# DUF38 domain-containing protein (*Caenorhabditis nigoni*): antibody Fv interface notes

The residue that stands out at this site is a phenylalanine in a loop of the target, an aromatic ring that both antibody chains reach in the starting model. It belongs to a short run rich in phenylalanine, and the surface around it is strongly acidic. The target is a DUF38 domain-containing protein from *Caenorhabditis nigoni*, and the sequence used may be one domain of it. The binder is an antibody Fv, a heavy-chain and a light-chain variable domain.

No binding was ever measured here: the structures and the effects of every substitution are computed by a structure prediction model.

Target sequence: MDSRKLEELDFHGLQKVLDFSEISKMDQWKSAKTLQISNFVKNVPVESLIHFNLIKMELFEVSLEMILSLKEAFLRSPHMMNYEINYRKSDAEEHLVELFGEDFELESLWYFGIPGNLENVILFGFFSNFIVFERISRNMVPIGARIL

Starting antibody, the first parent sequence: VH: QVQLPESGPRLVKPSETLSLTCSVSGESINNPGRIWTWIRQHPGKGLEWIGNIINGRFSLYSPSLKTRLTISIDTSKNQFYLRLNSATAADTAVYYCARFSILKTPSGQKSRGIDVWGQGTTVTVSS VL: DIVMTQSPLSLPVTPGEPASISCRSSQSVVDFKRRNLLDWYLQKPGQSPQLLIYLASNRASGVPDRFSGSGSGTYFTLKISRVEAEDVGVYYCMQNKLGVITFGQGTKVEIK

This is the structural model for those sequences.
């Protein structure tokens, strides 16, 4: 890890798999605002992630439970801006339309309204090898897309 | 009429970076319902997907190329780009840029697929 | 990764006769909206590919009605009811589930 006490953490050039329980105890982890990890990480509780503004990381699994937890955290926490998480497997794929309704057009994209907020929505995307949550301006929602 | 000319060096030396540009003409690269795509075809072989840029923001890559590959977009120039690091002779191919889109017909039906292809540009990786 | 497997890889044809190409996926290509995310493309000699069939069974604009697609889930068929000389080229099936694209190996259709 070559990050300092800054608003950003960046892990690279390390072994193939990092154990989250060790790195999440670091003072740098708790104080950082941006996380970028190029290695696979395991044993990740969502609660350890929600202080970051920006995440780019890779997990072995992204569960439906994790997706629902991240959605709820984005709705409550205005500082969460963009989380991009690569994954190898997920149990969520077959449940998303039942839970969120039809996705927008080409790809598995959904737009969630934020209670009491007229300026922003939460974009959620579910792709074959990564997911994205992003806080976007409401005027960036395509014409014809539903805001849930 | 939408056109997608590819451009860039036709000869690349081994270990150097293969870089291509797709210039989108006839529409804005920001139009919704579009996925901008790179596809290649090795000599005598079939089509191979390289990667996409989705919603102008999210890049997806073929797993076999992911570690060497960057796809990016410049909306002010109406262009998107392919950058493939550490080129080898195995990267010799015809490279296409393409548009994956949803289009409504006059009857209101929706078509879906890769509906616009560039002409293709041959890139040779050789000493 | 979803692997797309075409059969046959080479298909010599006589003009006026029917032709059939199959495509099998290693996993279902059905999306959450119950659509079959399976396309067929034709690459005529010396040309860029062109879309023939989208969502398994819909003909793209300008595609003659002698082309038809069928199938669901993991097995799909492209049929040409009466082959014409202009139909020669390489046919590809393609899946696009969840933003990732995979082509079949291609089926070369040529006149006997």
């Amino acid at each position: 890890m070559d990050s300092r006490k800054l608003e950003e953490l960046d892990f690279h050039g390390l072994q193939k798999v990092l154990d989250f329980s060790e790195i999440s105890k670091m003072d740098q982890w708790k104080s950082a605002k941006t996380l970028q990890i190029s290695n696979f990480v395991k044993n990740v509780p969502v609660e350890s992630l929600i202080h970051f503004n920006l995440i780019k990381m890779e997990l072995f699994e992204v569960s439906l439970e994790m997706i629902l937890s991240l959605k709820e955290a984005f709705l409550r926490s205005p500082h969460m801006m963009n989380y991009e998480i690569n994954y190898r497997k997920s149990d969520a794929e077959e449940h998303l339309v039942e839970l969120f309704g039809e996705d927008f057009e080409l790809e598995s994209l959904w737009y969630f309204g934020i209670p009491g907020n007229l300026e922003n929505v939460i974009l959620f995307g579910f792709f074959s090898n990564f997911i994205v949550f992003e806080r976007i301006s409401r005027n960036m929602v395509p014409i014809g897309a539903r805001i849930l | 009429q939408v056109q997608l000319p590819e451009s860039g060096p036709r000869l690349v030396k081994p270990s150097e970076t293969l870089s291509l540009t797709c210039s989108v003409s006839g529409e804005s690269i920001n139009n919704p319902g579009r996925i901008w795509t790179w596809i290649r075809q090795h000599p005598g072989k079939g089509l191979e997907w390289i990667g996409n840029i989705i919603n102008g923001r999210f890049s997806l890559y073929s797993p076999s190329l992911k570690t060497r590959l960057t796809i990016s977009i410049d909306t002010s120039k109406n262009q998107f780009y392919l950058r493939l690091n550490s080129a080898t002779a195995a990267d010799t191919a015809v490279y296409y840029c393409a548009r994956f889109s949803i289009l409504k017909t006059p009857s209101g039906q929706k078509s879906r697929g890769i509906d616009v292809w560039g002409q293709g540009t041959t890139v040779t990786v050789s000493s | 990764d979803i692997v797309m497997t075409q059969s046959p890889l080479s298909l010599p044809v006589t003009p006026g006769e029917p032709a059939s190409i199959s495509c099998r996926s290693s996993q279902s290509v059905v999306d959450f909206k119950r659509r079959n995310l399976l396309d067929w493309y034709l690459q005529k000699p010396g040309q860029s590919p062109q879309l023939l069939i989208y969502l398994a069974s819909n003909r793209a604009s300008g595609v003659p009605d002698r082309f038809s697609g069928s199938g669901s889930g993991t097995y799909f068929t492209l049929k040409i009811s009466r082959v014409e000389a202009e139909d020669v080229g390489v046919y590809y099936c393609m899946q696009n589930k969840l933003g990732v694209i995979t082509f079949g190996q291609g089926t070369k259709v040529e006149i006997k």

Residues are numbered sequentially along each chain, not by an antibody numbering scheme.

The phenylalanine is target Phe127. In the starting model, heavy-chain Ile54 and Leu60 (both CDR-H2) and light-chain Leu98 (CDR-L3) lie against it. Beside them, heavy-chain Phe58 covers target Leu123, Phe130 and Val132, and heavy-chain Arg57 forms a salt bridge with target Glu134. CDR-H3 reaches the loop around target Glu105 and Leu106, where Lys110 pairs with Glu105. CDR-L1 sits near target Glu93, Val97, Glu102 and Asp103.

Each mutant below is compared with the parent sequence of the moment, which changes only when a mutant is predicted to be better.

## 1. Phenylalanine in place of heavy-chain Arg57

Should phenylalanine take the place of Arg57, recognition of the target is predicted to deteriorate. The parent sequence stays as it was. Arg57 is in CDR-H2, and its positive charge pairs with target Glu134 in a salt bridge. The model cannot settle on a position for Phe57. A likely reason is that a neutral aromatic ring cannot replace the lost charge pairing with the glutamate.

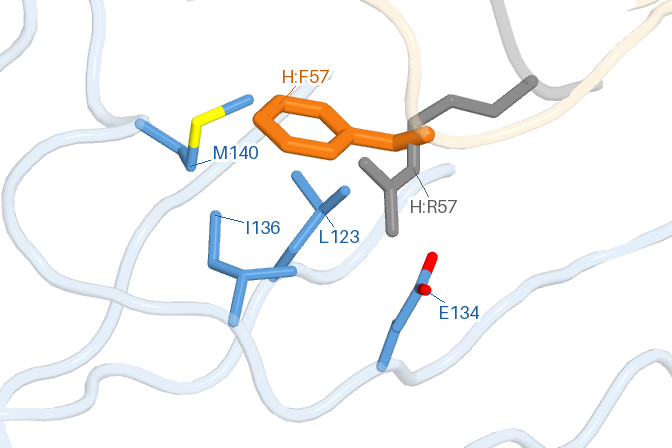
Phenylalanine (orange) in place of heavy-chain Arg57 (gray), with target Leu123, Glu134, Ile136 and Met140 in blue. The close-ups each come from a single predicted structure, whose polar contacts are dashed; the text goes by what most predictions agree on, which may be fewer bonds.

## 2. Asparagine in place of heavy-chain Ile102

Asparagine in place of Ile102 vs. the parent sequence, on predicted binding: a tie. The substitution is not carried forward. In CDR-H3, Ile102 rests against target Glu105 and Leu106. Asn102 gives up that greasy contact, and its side chain hydrogen-bonds to the backbone of Glu105 instead. Heavy-chain Arg112 also picks up a salt bridge with target Glu107. The new polar contacts plausibly offset the lost hydrophobic ones.

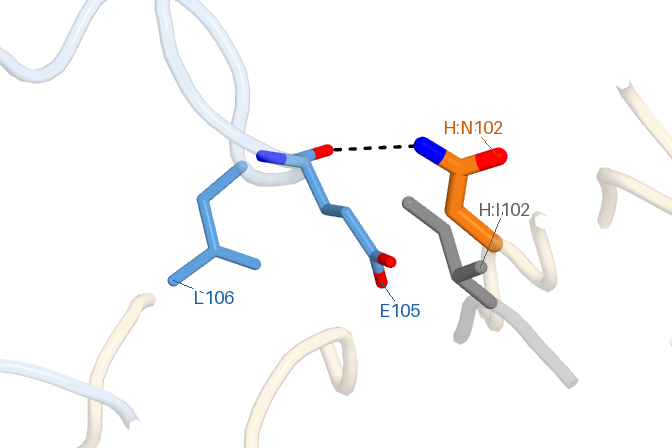
Asparagine in place of heavy-chain Ile102, with target Glu105 and Leu106.

## 3. Proline in place of heavy-chain Leu60

One would expect the mutant with proline in place of Leu60 to bind the target more weakly than the parent sequence, which is kept. Leu60, in CDR-H2, lies against target Phe127 and Phe130. Pro60 has no reliable placement in the model. Proline is smaller and more rigid than leucine, so it probably fills the space beside the two aromatic rings less well.

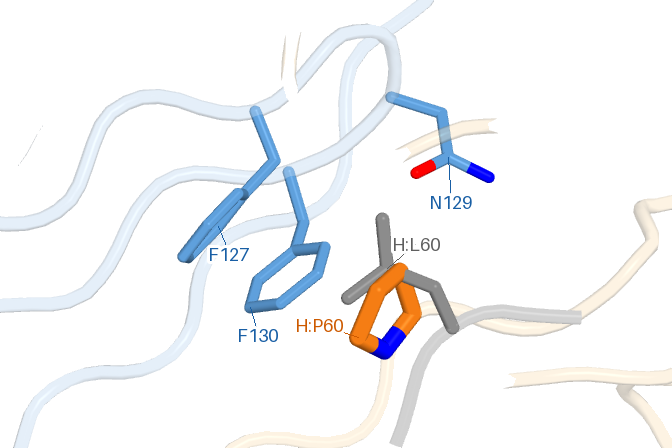
Proline in place of heavy-chain Leu60, with target Phe127, Asn129 and Phe130.

## 4. Alanine in place of heavy-chain Ile54

With alanine in place of Ile54, predicted binding weakens, and the parent sequence is unchanged. Ile54 is the CDR-H2 residue that sits on target Phe127. Ala54 keeps only a single methyl group, and the model does not place it with any certainty. The simplest inference is that too little hydrophobic surface remains to cover the phenylalanine.

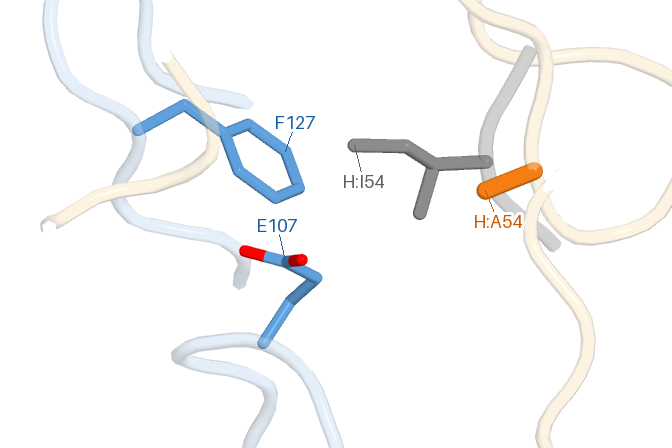
Alanine in place of heavy-chain Ile54, laid onto the earlier design's pose, with target Glu107 and Phe127.

## 5. Heavy-chain Gly33 and Phe58, light-chain Lys33

Let's talk about a triple mutant: leucine in place of heavy-chain Gly33, glycine in place of heavy-chain Phe58, and arginine in place of light-chain Lys33. Together they are predicted to hurt binding badly, and none is kept. In the parent sequence, Gly33 (CDR-H1) has no steady contact with the target. Phe58 (CDR-H2) covers target Leu123, Phe130 and Val132, and light-chain Lys33 (CDR-L1) touches Glu102 and forms a salt bridge with Asp103. None of the three new residues is placed reliably. Glycine has no side chain to fill the hydrophobic patch, which may account for much of the loss, but the three effects cannot be separated here.

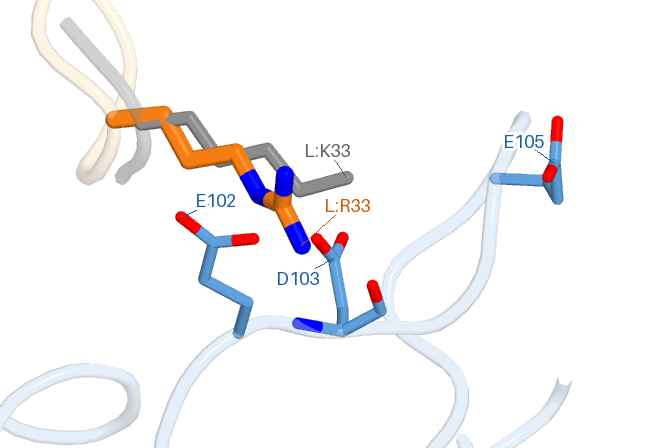
Arginine in place of light-chain Lys33, laid onto the earlier design's pose, with target Glu102, Asp103 and Glu105.

## 6. Proline in place of heavy-chain Phe58

The short version for proline in place of Phe58: likely much worse binding, by prediction. The parent sequence remains. This time the substitution stands alone, so the large loss belongs to position 58 itself. Phe58 lies over target Leu123, Phe130 and Val132, while Pro58 finds no dependable position there. Proline offers neither the size nor the aromatic ring of phenylalanine, which is probably what this patch misses.

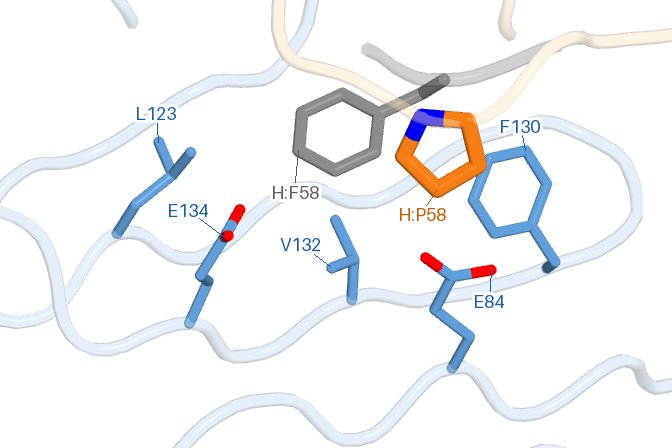
Proline in place of heavy-chain Phe58, laid onto the earlier design's pose, with target Glu84, Leu123, Phe130, Val132 and Glu134.

## 7. Serine in place of light-chain Phe32

Should serine take the place of light-chain Phe32, recognition of the target is predicted to improve by a wide margin. The substitution is carried forward, and the mutant becomes the new parent sequence. Phe32, in CDR-L1, lies against target Glu93, Val97 and Trp110. Ser32 makes only slight contact with Glu93, Glu94 and Val97. Elsewhere, the side chain of heavy-chain Arg112 gains a hydrogen bond to the backbone of target Glu105. A small polar residue may simply suit the neighborhood of two glutamates better than a bulky ring, though the contacts alone do not explain so large a gain.

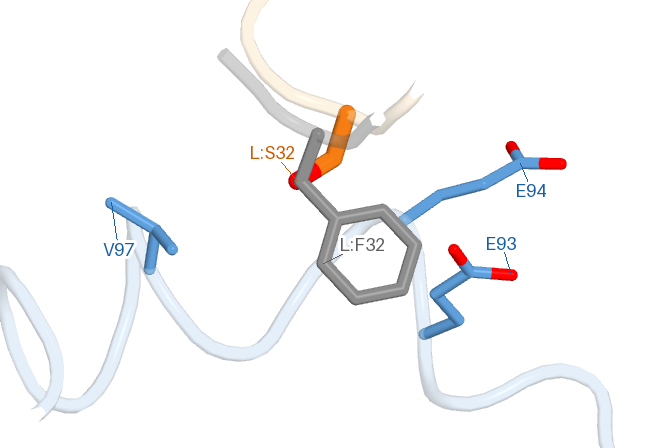
Serine in place of light-chain Phe32, with the old binder laid onto the new pose and target Glu93, Glu94 and Val97 shown.

## 8. Leucine in place of heavy-chain Ile102

Leucine in place of Ile102 vs. the parent sequence, on predicted binding: advantage to the parent sequence, which stays. Leu102 still rests on target Glu105 but no longer on Leu106, and heavy-chain Arg112 loses its hydrogen bond to the backbone of Glu105. Leucine is as greasy as isoleucine, so hydrophobicity is not the issue. Since asparagine tied at this position while Arg112 held a polar contact, the loss of that contact is a reasonable suspect here.

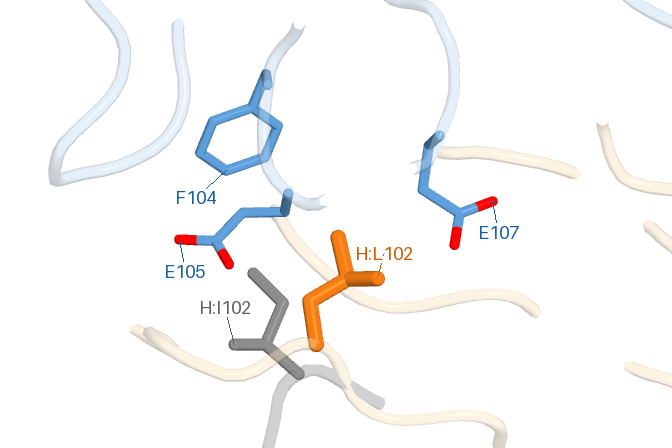
Leucine in place of heavy-chain Ile102, with the old binder laid onto the new pose and target Phe104, Glu105 and Glu107 shown.

## 9. Heavy-chain Gly33 and Arg57, light-chain Lys97

One would expect the mutant with tyrosine in place of heavy-chain Gly33, glutamate in place of heavy-chain Arg57 and phenylalanine in place of light-chain Lys97 to bind the target far more weakly than the parent sequence. Nothing is carried forward. Before the change, Gly33 grazes target Glu105 and Glu107, Arg57 holds its salt bridge with Glu134, and Lys97 (CDR-L3) lightly meets Glu93. Afterwards, none of the three has a trustworthy placement. Glu57 would set a negative charge near the negative Glu134, a likely contributor, although the other two substitutions may share the blame.

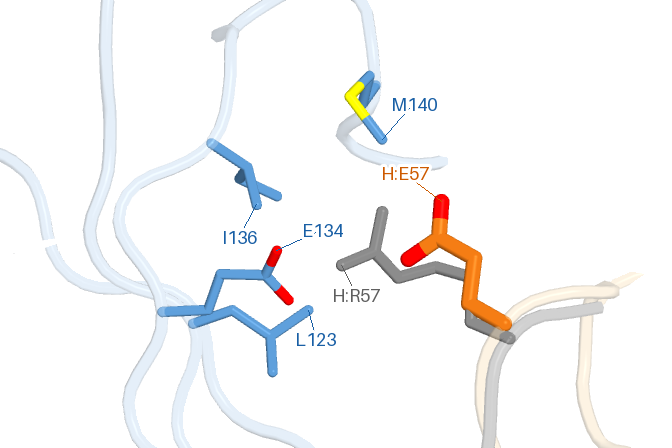
Glutamate in place of heavy-chain Arg57, laid onto the earlier design's pose, with target Leu123, Glu134, Ile136 and Met140.

## 10. Heavy-chain Leu60 and Arg112, light-chain Val100

With isoleucine in place of heavy-chain Leu60, lysine in place of heavy-chain Arg112 and arginine in place of light-chain Val100, predicted binding improves. All three are carried forward in a new parent sequence. Ile60 covers target Phe127 and Phe130 just as Leu60 did. Lys112, in CDR-H3, keeps a side-chain hydrogen bond to the backbone of Glu105 and its contact with Leu106, but drops the bond to the backbone of Leu106. In CDR-L3, Val100 only rested on target Ser128, whereas Arg100 hydrogen-bonds to it. That new polar contact is the clearest gain, yet the substitutions came together and none can claim the credit.

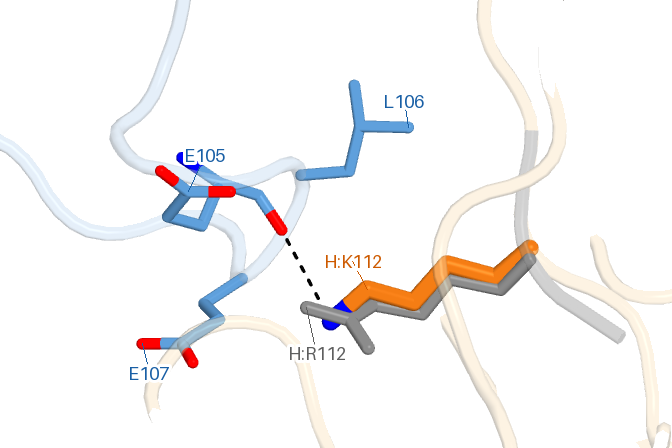
Lysine in place of heavy-chain Arg112, with target Glu105, Leu106 and Glu107.

## 11. Heavy-chain Asn55, light-chain Leu98 and Arg100

Let's talk about histidine in place of heavy-chain Asn55, serine in place of light-chain Leu98 and glutamine in place of light-chain Arg100. As a set, they are predicted to hurt binding, and the parent sequence holds. His55 (CDR-H2) stays against target Leu109 and adds hydrogen bonds to Glu107 and Tyr111. Leu98 had covered Glu93, Phe126 and Ser128, but Ser98 keeps only a hydrogen bond to Glu93. Gln100 touches Ser128 without the hydrogen bond that Arg100 made. The lost hydrophobic cover at Leu98 may outweigh what histidine adds, but the set does not isolate it.

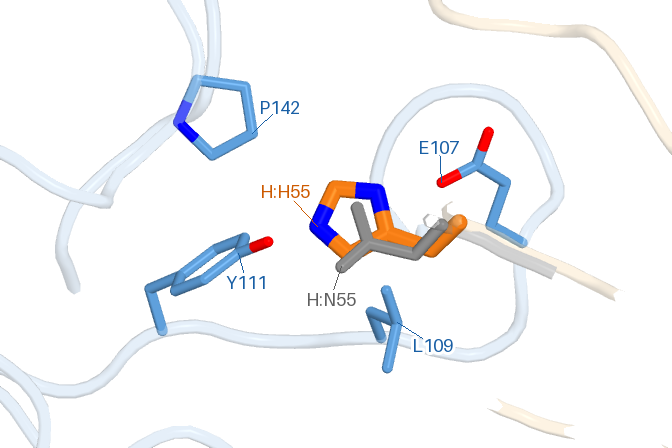
Histidine in place of heavy-chain Asn55, with target Glu107, Leu109, Tyr111 and Pro142.

## 12. Heavy-chain Pro32, Ser101 and Ser111

The short version for arginine in place of Pro32, glycine in place of Ser101 and threonine in place of Ser111, all in the heavy chain: likely no change in predicted binding. None is adopted. Pro32, in CDR-H1, rests on target Phe104. Arg32 does too, and adds contact with Pro142, a salt bridge with Glu107 and a hydrogen bond to Tyr111. In CDR-H3, position 101 has no lasting contact before or after, and position 111 only grazes Leu106 either way. The contacts do not show why Arg32's additions bring no predicted gain.

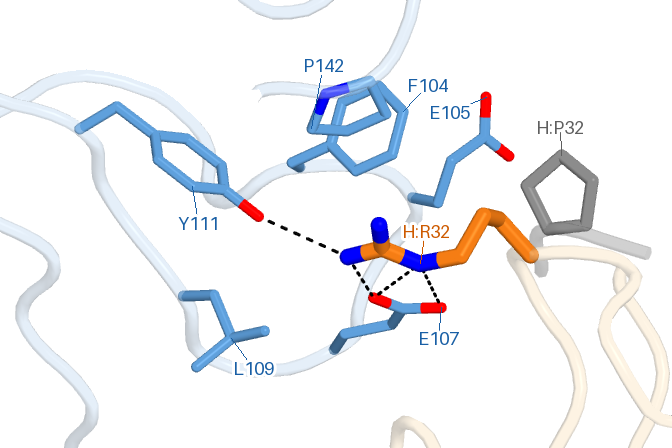
Arginine in place of heavy-chain Pro32, with target Phe104, Glu105, Glu107, Leu109, Tyr111 and Pro142.

## 13. Heavy-chain Ser59 and Ile60, light-chain Arg100

Should aspartate replace heavy-chain Ser59, phenylalanine replace heavy-chain Ile60 and leucine replace light-chain Arg100, recognition of the target is predicted to deteriorate sharply. The parent sequence stays. Asp59 grazes target Phe130 as Ser59 did. Phe60 still covers Phe127 and Phe130 and also reaches Asn129, while Leu100 rests on Ser128 but loses the hydrogen bond. Other residues even gain contacts: Asn55 with Glu107, Ile102 with Leu106, and light-chain Lys97 with Glu93. The contact list therefore does not explain the drop. One possibility is that Asp59 adds negative charge facing an already acidic surface.

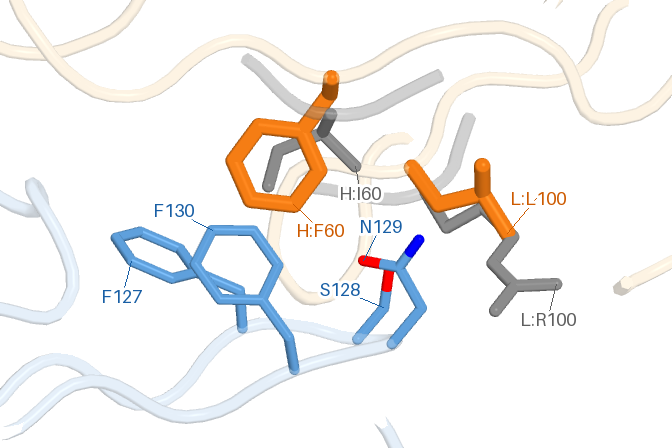
Phenylalanine in place of heavy-chain Ile60 and leucine in place of light-chain Arg100, with target Phe127, Ser128, Asn129 and Phe130.

## 14. Heavy-chain Gly33 and Ser111, light-chain Arg100

Serine in place of heavy-chain Gly33, alanine in place of heavy-chain Ser111 and isoleucine in place of light-chain Arg100 vs. the parent sequence, on predicted binding: advantage to the parent sequence, which is retained. Gly33 makes a hydrogen bond to target Glu107 through its own backbone, and Ser33 merely grazes Glu105. Ala111 grazes Leu106 just as Ser111 did. Ile100 rests on Ser128 without a hydrogen bond, and light-chain Lys33 loses its contact with Val97. Asn55, Ile102 and light-chain Lys97 gain contacts with Tyr111, Leu106 and Glu93. The two lost hydrogen bonds may matter more than these gains, though their shares are unknown.

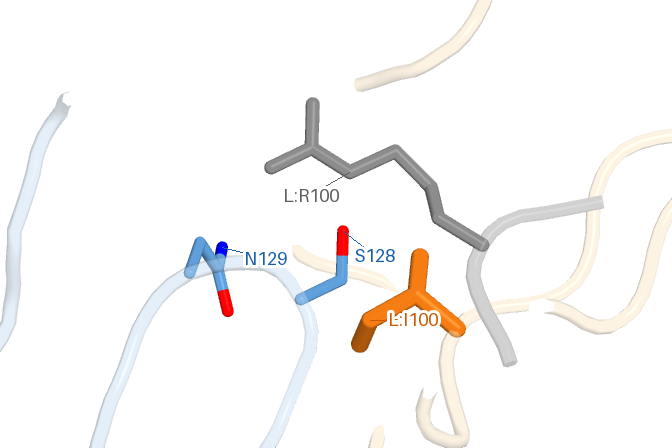
Isoleucine in place of light-chain Arg100, with target Ser128 and Asn129.

## 15. Threonine in place of heavy-chain Ile35

One would expect the mutant with threonine in place of Ile35 to bind the target just as tightly as the parent sequence, so the prediction gives no reason to adopt it. Ile35 is in CDR-H1 but has no steady contact with the target, and neither does Thr35. Asn55 gains a hydrogen bond to target Glu107 and Ile102 a contact with Leu106, with no predicted benefit. A residue away from the interface would be expected to have little direct effect.

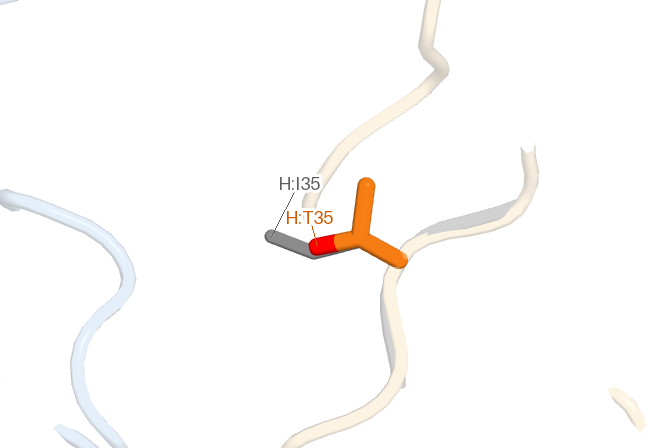
Threonine in place of heavy-chain Ile35, with no target residue close enough to be drawn.

## 16. Heavy-chain Ile60, light-chain Arg35 and Arg100

With leucine in place of heavy-chain Ile60, lysine in place of light-chain Arg35 and serine in place of light-chain Arg100, predicted binding holds steady, and the parent sequence is kept. Leu60 covers target Phe127 and Phe130 as Ile60 does. Position 35, in CDR-L1, grazes Leu106 with either basic residue. Ser100 barely meets Ser128, but light-chain Lys97 gains a salt bridge with Glu93 and Leu98 a backbone-to-backbone hydrogen bond with Ser128. These gains may make up for the lost Arg100 contact.

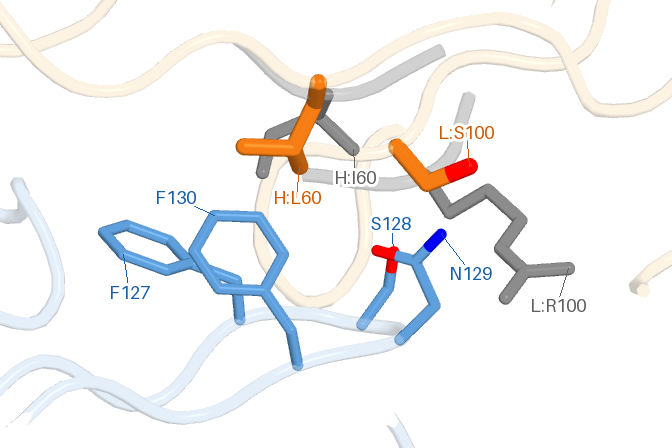
Leucine in place of heavy-chain Ile60 and serine in place of light-chain Arg100, with target Phe127, Ser128, Asn129 and Phe130.

## 17. Heavy-chain Asn55, Leu103 and Lys112

Let's talk about alanine in place of Asn55, isoleucine in place of Leu103 and arginine in place of Lys112, all in the heavy chain. The set is not predicted to change binding, and the parent sequence stands. Ala55 only grazes target Glu107 and Leu109, where Asn55 lay against Leu109. Position 103, in CDR-H3, has no steady contact either way. Arg112 hydrogen-bonds to the backbone of Glu105 and Leu106, where Lys112 reaches that of Glu105 alone. Both residues are long and basic, which fits their apparent interchangeability.

## The best design

The best design is the parent sequence that emerged from the tenth trial. It differs from the starting antibody by isoleucine in place of heavy-chain Leu60, lysine in place of heavy-chain Arg112, serine in place of light-chain Phe32 and arginine in place of light-chain Val100. It is predicted to bind far better than the start, and the model is moderately confident of its interface.

Final antibody: VH: QVQLPESGPRLVKPSETLSLTCSVSGESINNPGRIWTWIRQHPGKGLEWIGNIINGRFSIYSPSLKTRLTISIDTSKNQFYLRLNSATAADTAVYYCARFSILKTPSGQKSKGIDVWGQGTTVTVSS VL: DIVMTQSPLSLPVTPGEPASISCRSSQSVVDSKRRNLLDWYLQKPGQSPQLLIYLASNRASGVPDRFSGSGSGTYFTLKISRVEAEDVGVYYCMQNKLGRITFGQGTKVEIK

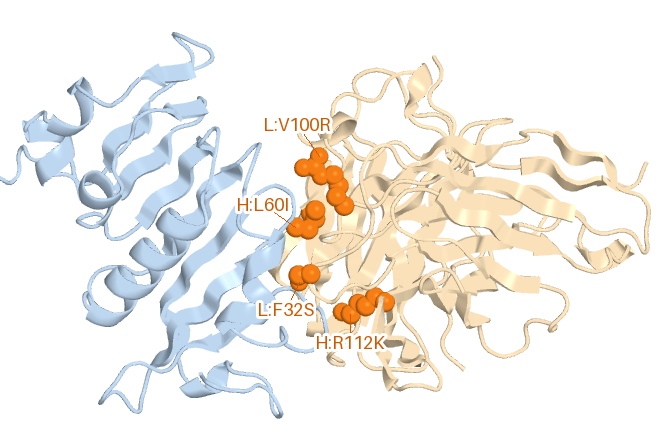
The whole final complex, with the target in pale blue, the binder in pale orange and the side chains that differ from the start as orange spheres.

## What this target wants from a binder

The predictions favor a hydrophobic CDR-H2 set against the target's phenylalanines. Heavy-chain position 58 wants a large aromatic residue: proline alone costs a great deal, and glycine appears in a set that fares equally badly. Position 54 wants more bulk than alanine. Position 60 accepts leucine or isoleucine, but not proline; phenylalanine appears there only in a heavily losing set, so its own effect is open.

Charge matters next. Heavy-chain position 57 favors arginine opposite target Glu134. Phenylalanine alone weakens predicted binding, and the acidic glutamate belongs to a set that does far worse. Position 112 seems content with either lysine or arginine near the backbone of target Glu105. Acidic residues facing this glutamate-rich surface look unwise, although both that were tried came with other substitutions.

CDR-H3 position 102 is less simple: isoleucine and asparagine tie, while leucine is worse. Glycine at heavy-chain position 33 is worth keeping, since leucine, tyrosine and serine all appear in losing sets, none of them tested alone.

In the light chain, the clearest single lesson is a small polar serine at position 32 rather than phenylalanine. Lysine at position 33 and leucine at position 98 are sensible to retain, but their replacements were tried only in company. At position 100, arginine belongs to the best design and serine to a set that ties with it, while glutamine, leucine and isoleucine occur only in losing sets. That leans toward arginine without proving it essential. Finally, added contacts alone are a poor guide: several mutants gain them and are still predicted to be no better, or worse.